Client: My target is a SycD/LcrH family type III secretion system chaperone from Sutterellaceae: MAQEGSLLLSNEQLRQLIAGLMDGQTVARVTGVSDETLESMYALAHGLYTSGSHHDAQVVFQALCVYNPNDYRFWMGLAGSRQALEQYAAAIDAYQMAAVSTQLSTPEPFLFAARCLLKLGRKDDAVIAIKALLKLGDSADPRHTEIHNKAKALLALLEKED

The starting design is an 89-residue minibinder: EPTDEELRAMPPSERSVAIIAMLLRRTQEISREEGYPAERIAALLRYLIRMFAPFLPDETFERLAQHPELPEEVRELIRAAREEERARR

Folding the sequences together gives this model.
Amino acid sequence: MAQEGSLLLSNEQLRQLIAGLMDGQTVARVTGVSDETLESMYALAHGLYTSGSHHDAQVVFQALCVYNPNDYRFWMGLAGSRQALEQYAAAIDAYQMAAVSTQLSTPEPFLFAARCLLKLGRKDDAVIAIKALLKLGDSADPRHTEIHNKAKALLALLEKED
Amino acid sequence: EPTDEELRAMPPSERSVAIIAMLLRRTQEISREEGYPAERIAALLRYLIRMFAPFLPDETFERLAQHPELPEEVRELIRAAREEERARR
């Protein structure tokens, strides 16, 4: 078995990918990568992240996002890895994709994006993101309420500075 | 078309451009061969381009937008995706 496969898909592989994508399937579905395999890759990426191997975590999370761009956890993991590597602009892009993946149903990615914007010195953009996230989420969900409280505290600090 | 050996010999940024250009061109060619309508082929190409967009630096977009082996209609889809990325910020 080749340990370094071809850099390119064969024409037959690409034909099958095209047919599946024309049917609305994800890359994982078309290529036969099971949900169980994606969960195993996620567990690996998460373990790499929590152990401080952020560069390797980023690589695995990036592959996961390609296989299934609709999974919120994959984008959040990618963003978190980039943030830990101090790649703040790239982290913001991934947090935005995480927000889109849930159709803006959770405020969490915006809070992390705001923190990254602050690291970049983009205070006005951070304030905009914080104000936007306060309009999102469900007040009955304690996790969203906690995010809102952190956002309000951060906003208060930023507005006291000017 | 570059071989696998030629691709591995390229600098990483040049390799990425070559691989993406080949993927987009082959996708269009195979989709036409399989008989899909032009609008559906354009939609598929747009989807693939948008899937790559968050991971590509602006200079890679520019090189793809001017790539001699890509048809003009594909290059226009790349330019449109670039404008969409910029508008989100």
């Amino acid at each position: 078995m080749a340990q370094e496969g071809s850099l390119l898909l064969s024409n037959e592989q690409l034909r099958q990918l095209i047919a599946g994508l024309m049917d609305g399937q994800t890359v994982a579905r078309v290529t036969g990568v099971s949900d169980e395999t994606l969960e195993s890759m996620y567990a690996l990426a998460h373990g790499l992240y929590t152990s401080g191997s952020h560069h390797d975590a980023q690589v695995v999370f990036q592959a996961l996002c390609v296989y299934n761009p609709n999974d919120y956890r994959f984008w959040m993991g990618l963003a978190g890895s980039r943030q830990a590597l101090e790649q703040y602009a790239a982290a913001i892009d991934a947090y935005q994709m995480a927000a889109v993946s849930t159709q803006l149903s959770t405020p969490e990615p915006f809070l992390f994006a705001a923190r990254c914007l602050l690291k970049l010195g983009r205070k006005d953009d951070a304030v905009i993101a914080i104000k936007a996230l306060l309009k999102l989420g469900d007040s009955a969900d304690p996790r969203h309420t906690e995010i809102h409280n952190k956002a309000k505290a951060l906003l208060a600090l930023l507005e006291k500075e000017d | 078309e570059p071989t696998d050996e030629e691709l591995r010999a390229m600098p990483p940024s040049e390799r990425s451009v070559a691989i993406i250009a080949m993927l987009l061109r082959r996708t269009q060619e195979i989709s036409r061969e399989e008989g899909y309508p032009a609008e559906r082929i354009a939609a598929l190409l747009r989807y693939l381009i948008r899937m790559f967009a968050p991971f590509l630096p602006d200079e890679t977009f520019e090189r793809l937008a001017q790539h001699p082996e890509l048809p003009e209609e594909v290059r226009e889809l790349i330019r449109a995706a670039r404008e969409e990325e910029r508008a989100r910020r």

Where does it sit?

Consultant: All structures and outcomes here come from computation, not laboratory measurement. The binder's first two helices meet the target's N-terminal loop and the helix bearing Leu14, Arg15 and Ile18. Its third helix runs from the target's Met22 toward Gln62, Trp75 and Leu78. Each mutant is compared with the baseline, the best design so far.

Client: The binder's Phe55 rests against the target's Gln62, Trp75 and Leu78. Following F55Y, how does binding compare?

Consultant: It is predicted to be comparable, so the baseline stands. Tyrosine keeps only Gln62 of those partners, and its added hydroxyl brings no apparent benefit.

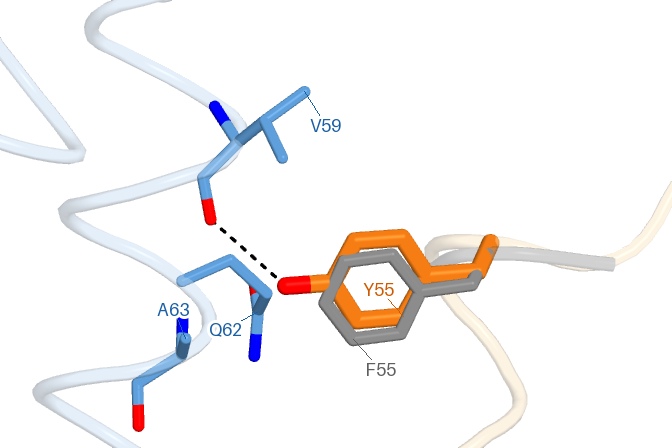
F55Y near the target's Val59, Gln62 and Ala63, with the old binder overlaid on the new pose, the old side chain gray, the new one orange and target residues blue. Only one of the repeated predictions is pictured each time, with dashes for its possible hydrogen bonds; the discussion ignores those that don't recur across predictions.

Client: Next door, Pro54 has no lasting target contact. Would you expect P54V to loosen the hold?

Consultant: No, the predicted hold tightens, and Val54 joins the baseline. It lies against the target's Trp75, and its backbone hydrogen-bonds to Arg82. Valine may help both by adding nonpolar contact and by restoring the backbone NH that proline lacks within a helix.

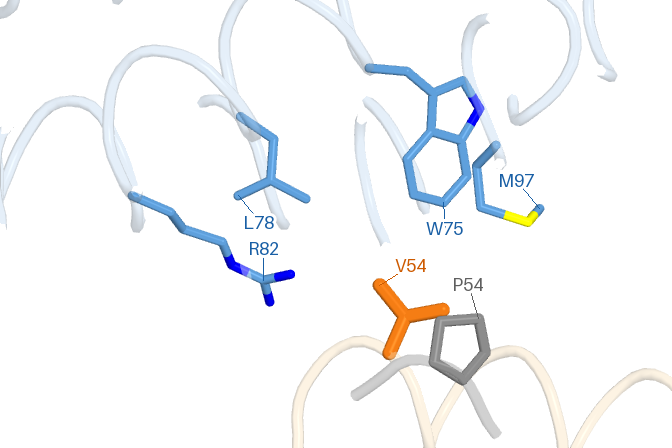
P54V with the target's Trp75, Leu78, Arg82 and Met97.

Client: Phe55 now touches the target's Gln62, Cys65, Val66 and Leu78. Does F55H leave affinity intact?

Consultant: No, predicted affinity drops steeply. Histidine only grazes the target's Arg82. The binder's Phe52 picks up Val66, but its Ile19, Leu23 and Val54 lose contacts. A polar ring probably suits this largely nonpolar patch poorly.

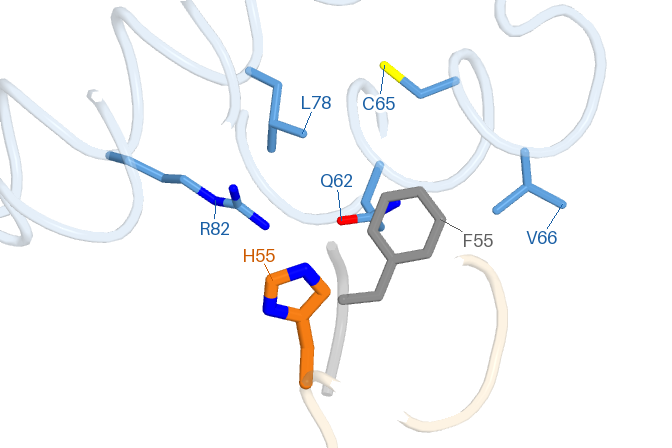
F55H with the target's Gln62, Cys65, Val66, Leu78 and Arg82.

Client: In the first helix, Asp4 touches and hydrogen-bonds to the target's Ser6. Does the D4L mutant bind less or more avidly?

Consultant: About equally, by prediction, so Asp4 stays. Leucine finds no stable partner, and the binder's Leu7 and Arg8 each lose a contact too, suggesting this edge contributes little.

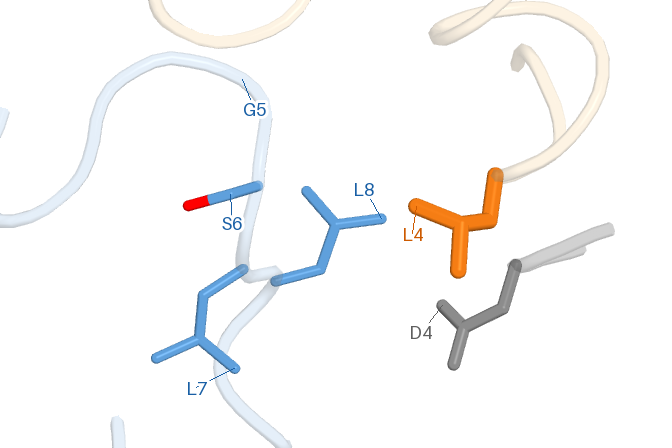
D4L with the target's Gly5, Ser6, Leu7 and Leu8.

Client: I only have budget for improvements. Does F55L, replacing the ring against the target's Gln62, Cys65, Val66 and Leu78, qualify?

Consultant: It does; predicted binding rises sharply, and Leu55 enters the baseline. It contacts the target's Trp75 and makes a backbone hydrogen bond to Gln62, while the binder's Val54 gains Asp93. A smaller, still hydrophobic side chain may let the helix seat better.

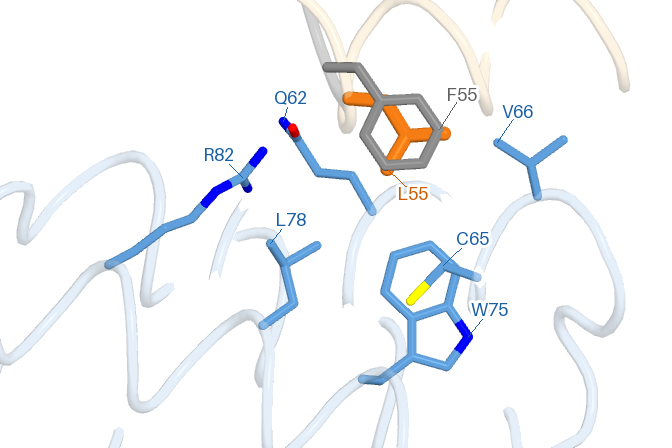
F55L with the target's Gln62, Cys65, Val66, Trp75, Leu78 and Arg82.

Client: With Leu55 engaging those two, Trp75 and Gln62, how does L55Y compare?

Consultant: It is predicted to bind far worse. Tyrosine touches the target's Gln62, Cys65 and Val66 and hydrogen-bonds to Val66's backbone, but misses Trp75. The binder's Met51 loses Pro69, and Val54 loses Asp93. Tyrosine roughly matched phenylalanine earlier, so both rings seem to fit less well than leucine.

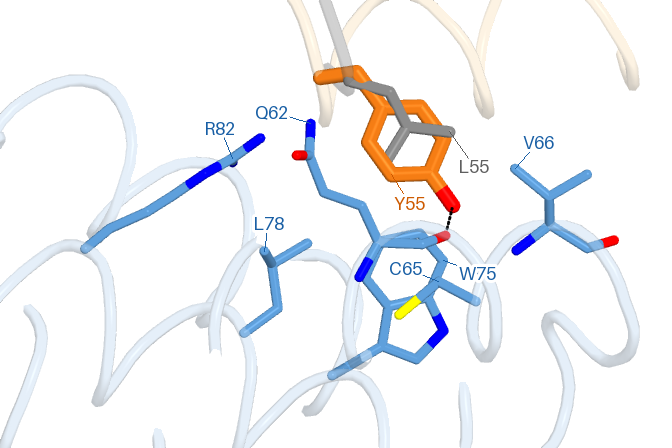
L55Y with the target's Gln62, Cys65, Val66, Trp75, Leu78 and Arg82.

Client: Leu44, in the third helix, nestles against the target's Ile18, Leu21 and Met22. Would L44A loosen the hold?

Consultant: Yes, greatly, in the prediction. Alanine reaches only Met22, and the binder's Arg8 and Arg26 each lose a contact. The short side chain probably leaves a gap in this hydrophobic cluster.

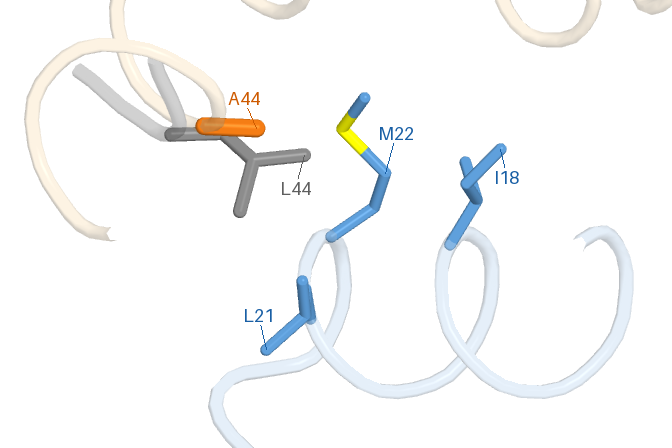
L44A with the target's Ile18, Leu21 and Met22.

Client: Tyr36, in a binder loop, leans on the target's Ile18 and Met22. Does affinity survive Y36F?

Consultant: Yes, computed affinity is essentially intact, and the baseline is unchanged. Phenylalanine keeps both contacts, so the hydroxyl looks dispensable.

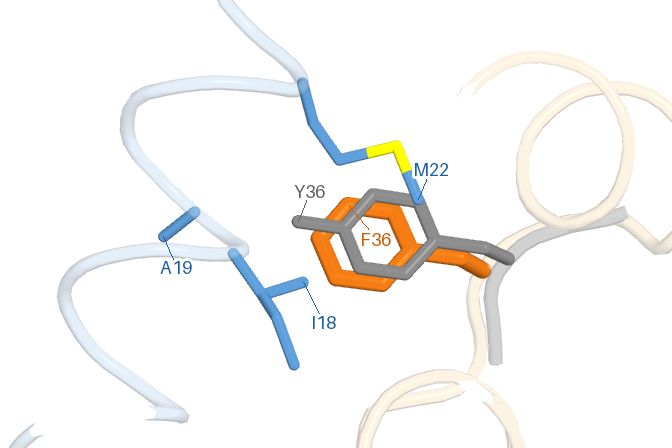
Y36F with the target's Ile18, Ala19 and Met22.

Client: Arg26, in the second helix, hydrogen-bonds to the target's Asn11 and the backbone of Leu9 and Ser10, and touches Leu14. Is R26Q less or more avid?

Consultant: About equally avid, as modelled, so Arg26 stays. Glutamine retains only the Leu14 contact. Those hydrogen bonds may add little because water can satisfy the same groups.

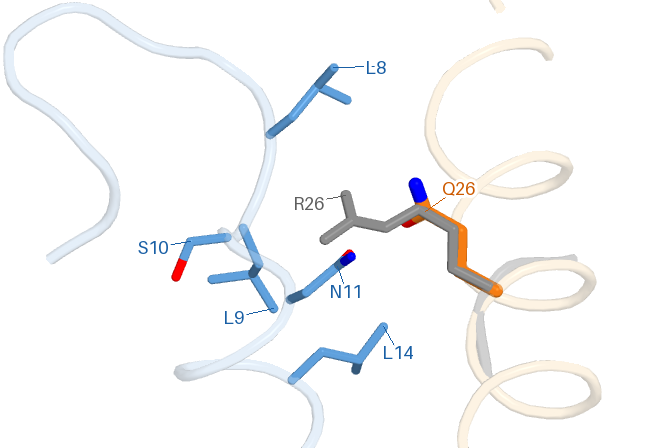
R26Q with the target's Leu8, Leu9, Ser10, Asn11 and Leu14.

Client: The binder's Leu23 also meets the target's Leu14. Does L23K earn a place in my budget?

Consultant: It doesn't; predicted binding goes down. Lysine makes no lasting contact, and the binder's Arg26 loses its bond to Ser10, although Tyr47 gains the target's Pro69. A charged side chain is probably a poor cover for Leu14.

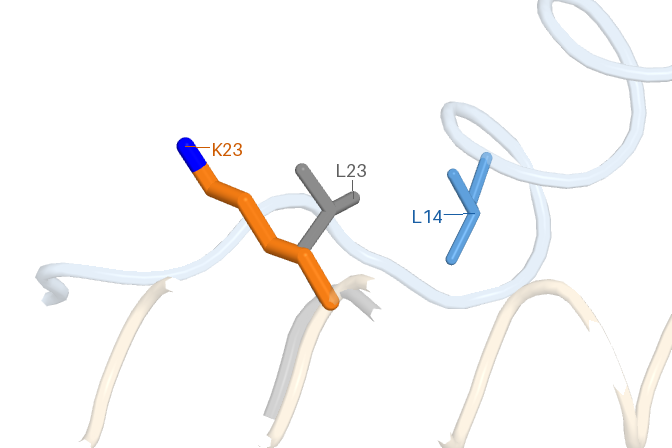
L23K with the target's Leu14.

Client: Ser31 grazes the target's Ile18 and Met22, while Met51 lies against Pro69 and Trp75. How does S31A plus M51I compare?

Consultant: Predicted binding is comparable, and neither swap is kept. Ala31 brushes only Ile18, Ile51 keeps only Pro69, and the binder's Arg50 gains the target's Met97. Gains and losses may cancel, but the swaps' separate effects are unknown.

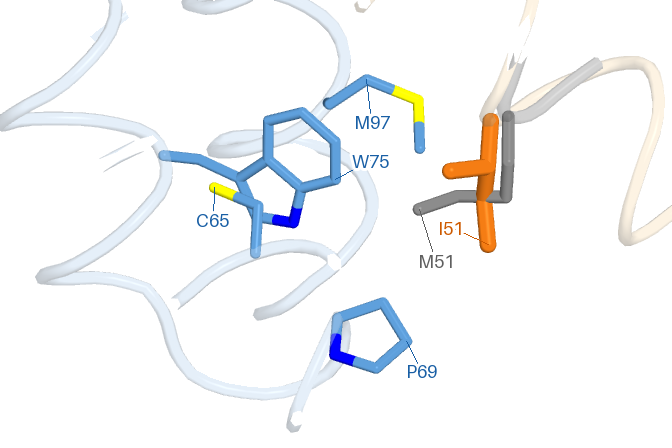
M51I with the target's Cys65, Pro69, Trp75 and Met97.

Client: In the fifth helix, Leu77 has no regular target contact, and Glu85 sits near the target's similarly charged Asp93. Would L77K with E85R loosen the hold?

Consultant: No, it is predicted to tighten, and both swaps join the baseline. Lys77 stays off the interface and Arg85 only skims Asp93, but the binder's Arg88 now contacts Asp93 and Gln96, forming a salt bridge with the former. Relief of charge repulsion is plausible, though neither swap can be credited alone.

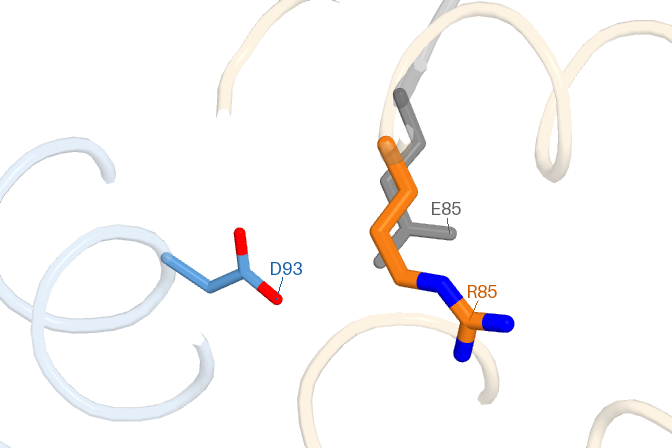
E85R with the target's Asp93.

Client: Ile19, in the second helix, touches the target's Leu8. Does I19L preserve affinity?

Consultant: Yes, predicted affinity is about level, so Ile19 remains. Leucine keeps Leu8 and adds the target's Leu7. Either hydrophobic shape seems to serve.

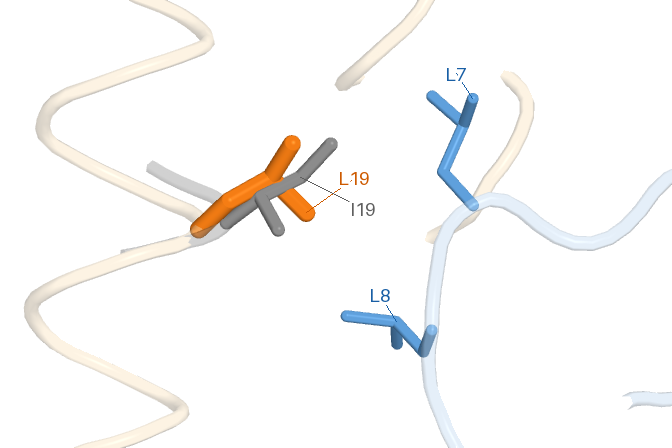
I19L with the target's Leu7 and Leu8.

Client: Val54 now meets the target's Trp75, Asp93 and Met97, with a backbone hydrogen bond to Arg82. Is the V54P mutant less or more avid?

Consultant: Much less avid, by prediction. Proline keeps all those contacts, so they don't explain the drop. Elsewhere, the binder's Met51 loses Trp75, and Arg88 loses its packing and salt bridge with Asp93, though Arg85 takes up a bridge there and Arg88 gains a backbone bond to Gln96. Proline may distort the helix and shift its neighbors.

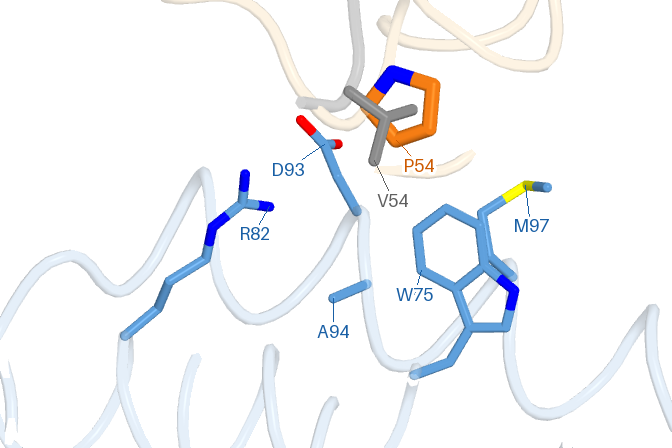
V54P with the target's Trp75, Arg82, Asp93, Ala94 and Met97.

Client: The binder's Arg8 touches the target's Leu7 and hydrogen-bonds to Gly5's backbone. Is R8Q worth funding?

Consultant: No, predicted binding is flat, and Arg8 stays. Glutamine holds neither contact, again suggesting that this edge matters little.

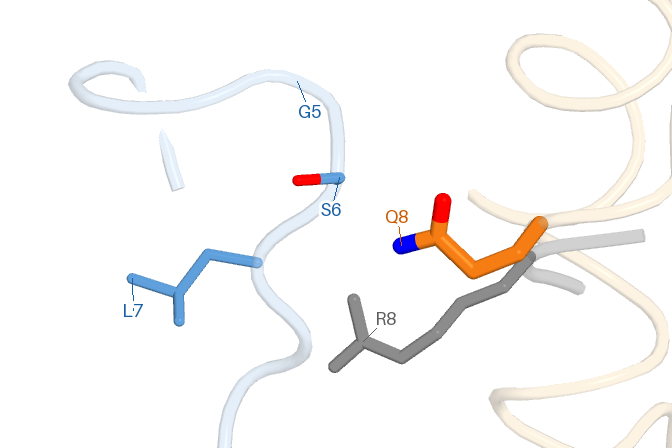
R8Q with the target's Gly5, Ser6 and Leu7.

Client: Which design comes out best?

Consultant: The one carrying P54V, F55L, L77K and E85R: EPTDEELRAMPPSERSVAIIAMLLRRTQEISREEGYPAERIAALLRYLIRMFAVLLPDETFERLAQHPELPEEVREKIRAAREERRARR

It is predicted to bind far better than the start, with a confidently modelled interface.

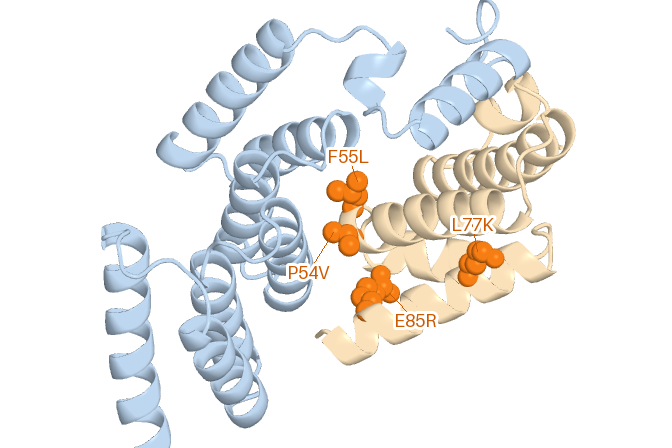
The whole final complex, with the target pale blue, the binder pale orange and side chains that differ from the start as orange spheres.

Client: What does this target want from a binder?

Consultant: The predictions favor hydrophobic cover on two patches. In one, the binder's Leu44 fills the space by the target's Ile18, Leu21 and Met22, Leu23 covers Leu14, and either tyrosine or phenylalanine serves at 36. In the other, Val54 and Leu55 meet the target's Trp75. Near the target's Asp93, they favor a positively charged fifth helix, with the binder's Arg88 forming a salt bridge, though that evidence comes from paired swaps.

The hydrogen bonds from binder positions 4, 8 and 26 look individually dispensable. The predictions argue against proline at 54, rings at 55, especially histidine, shrinking 44 to alanine, and lysine at 23.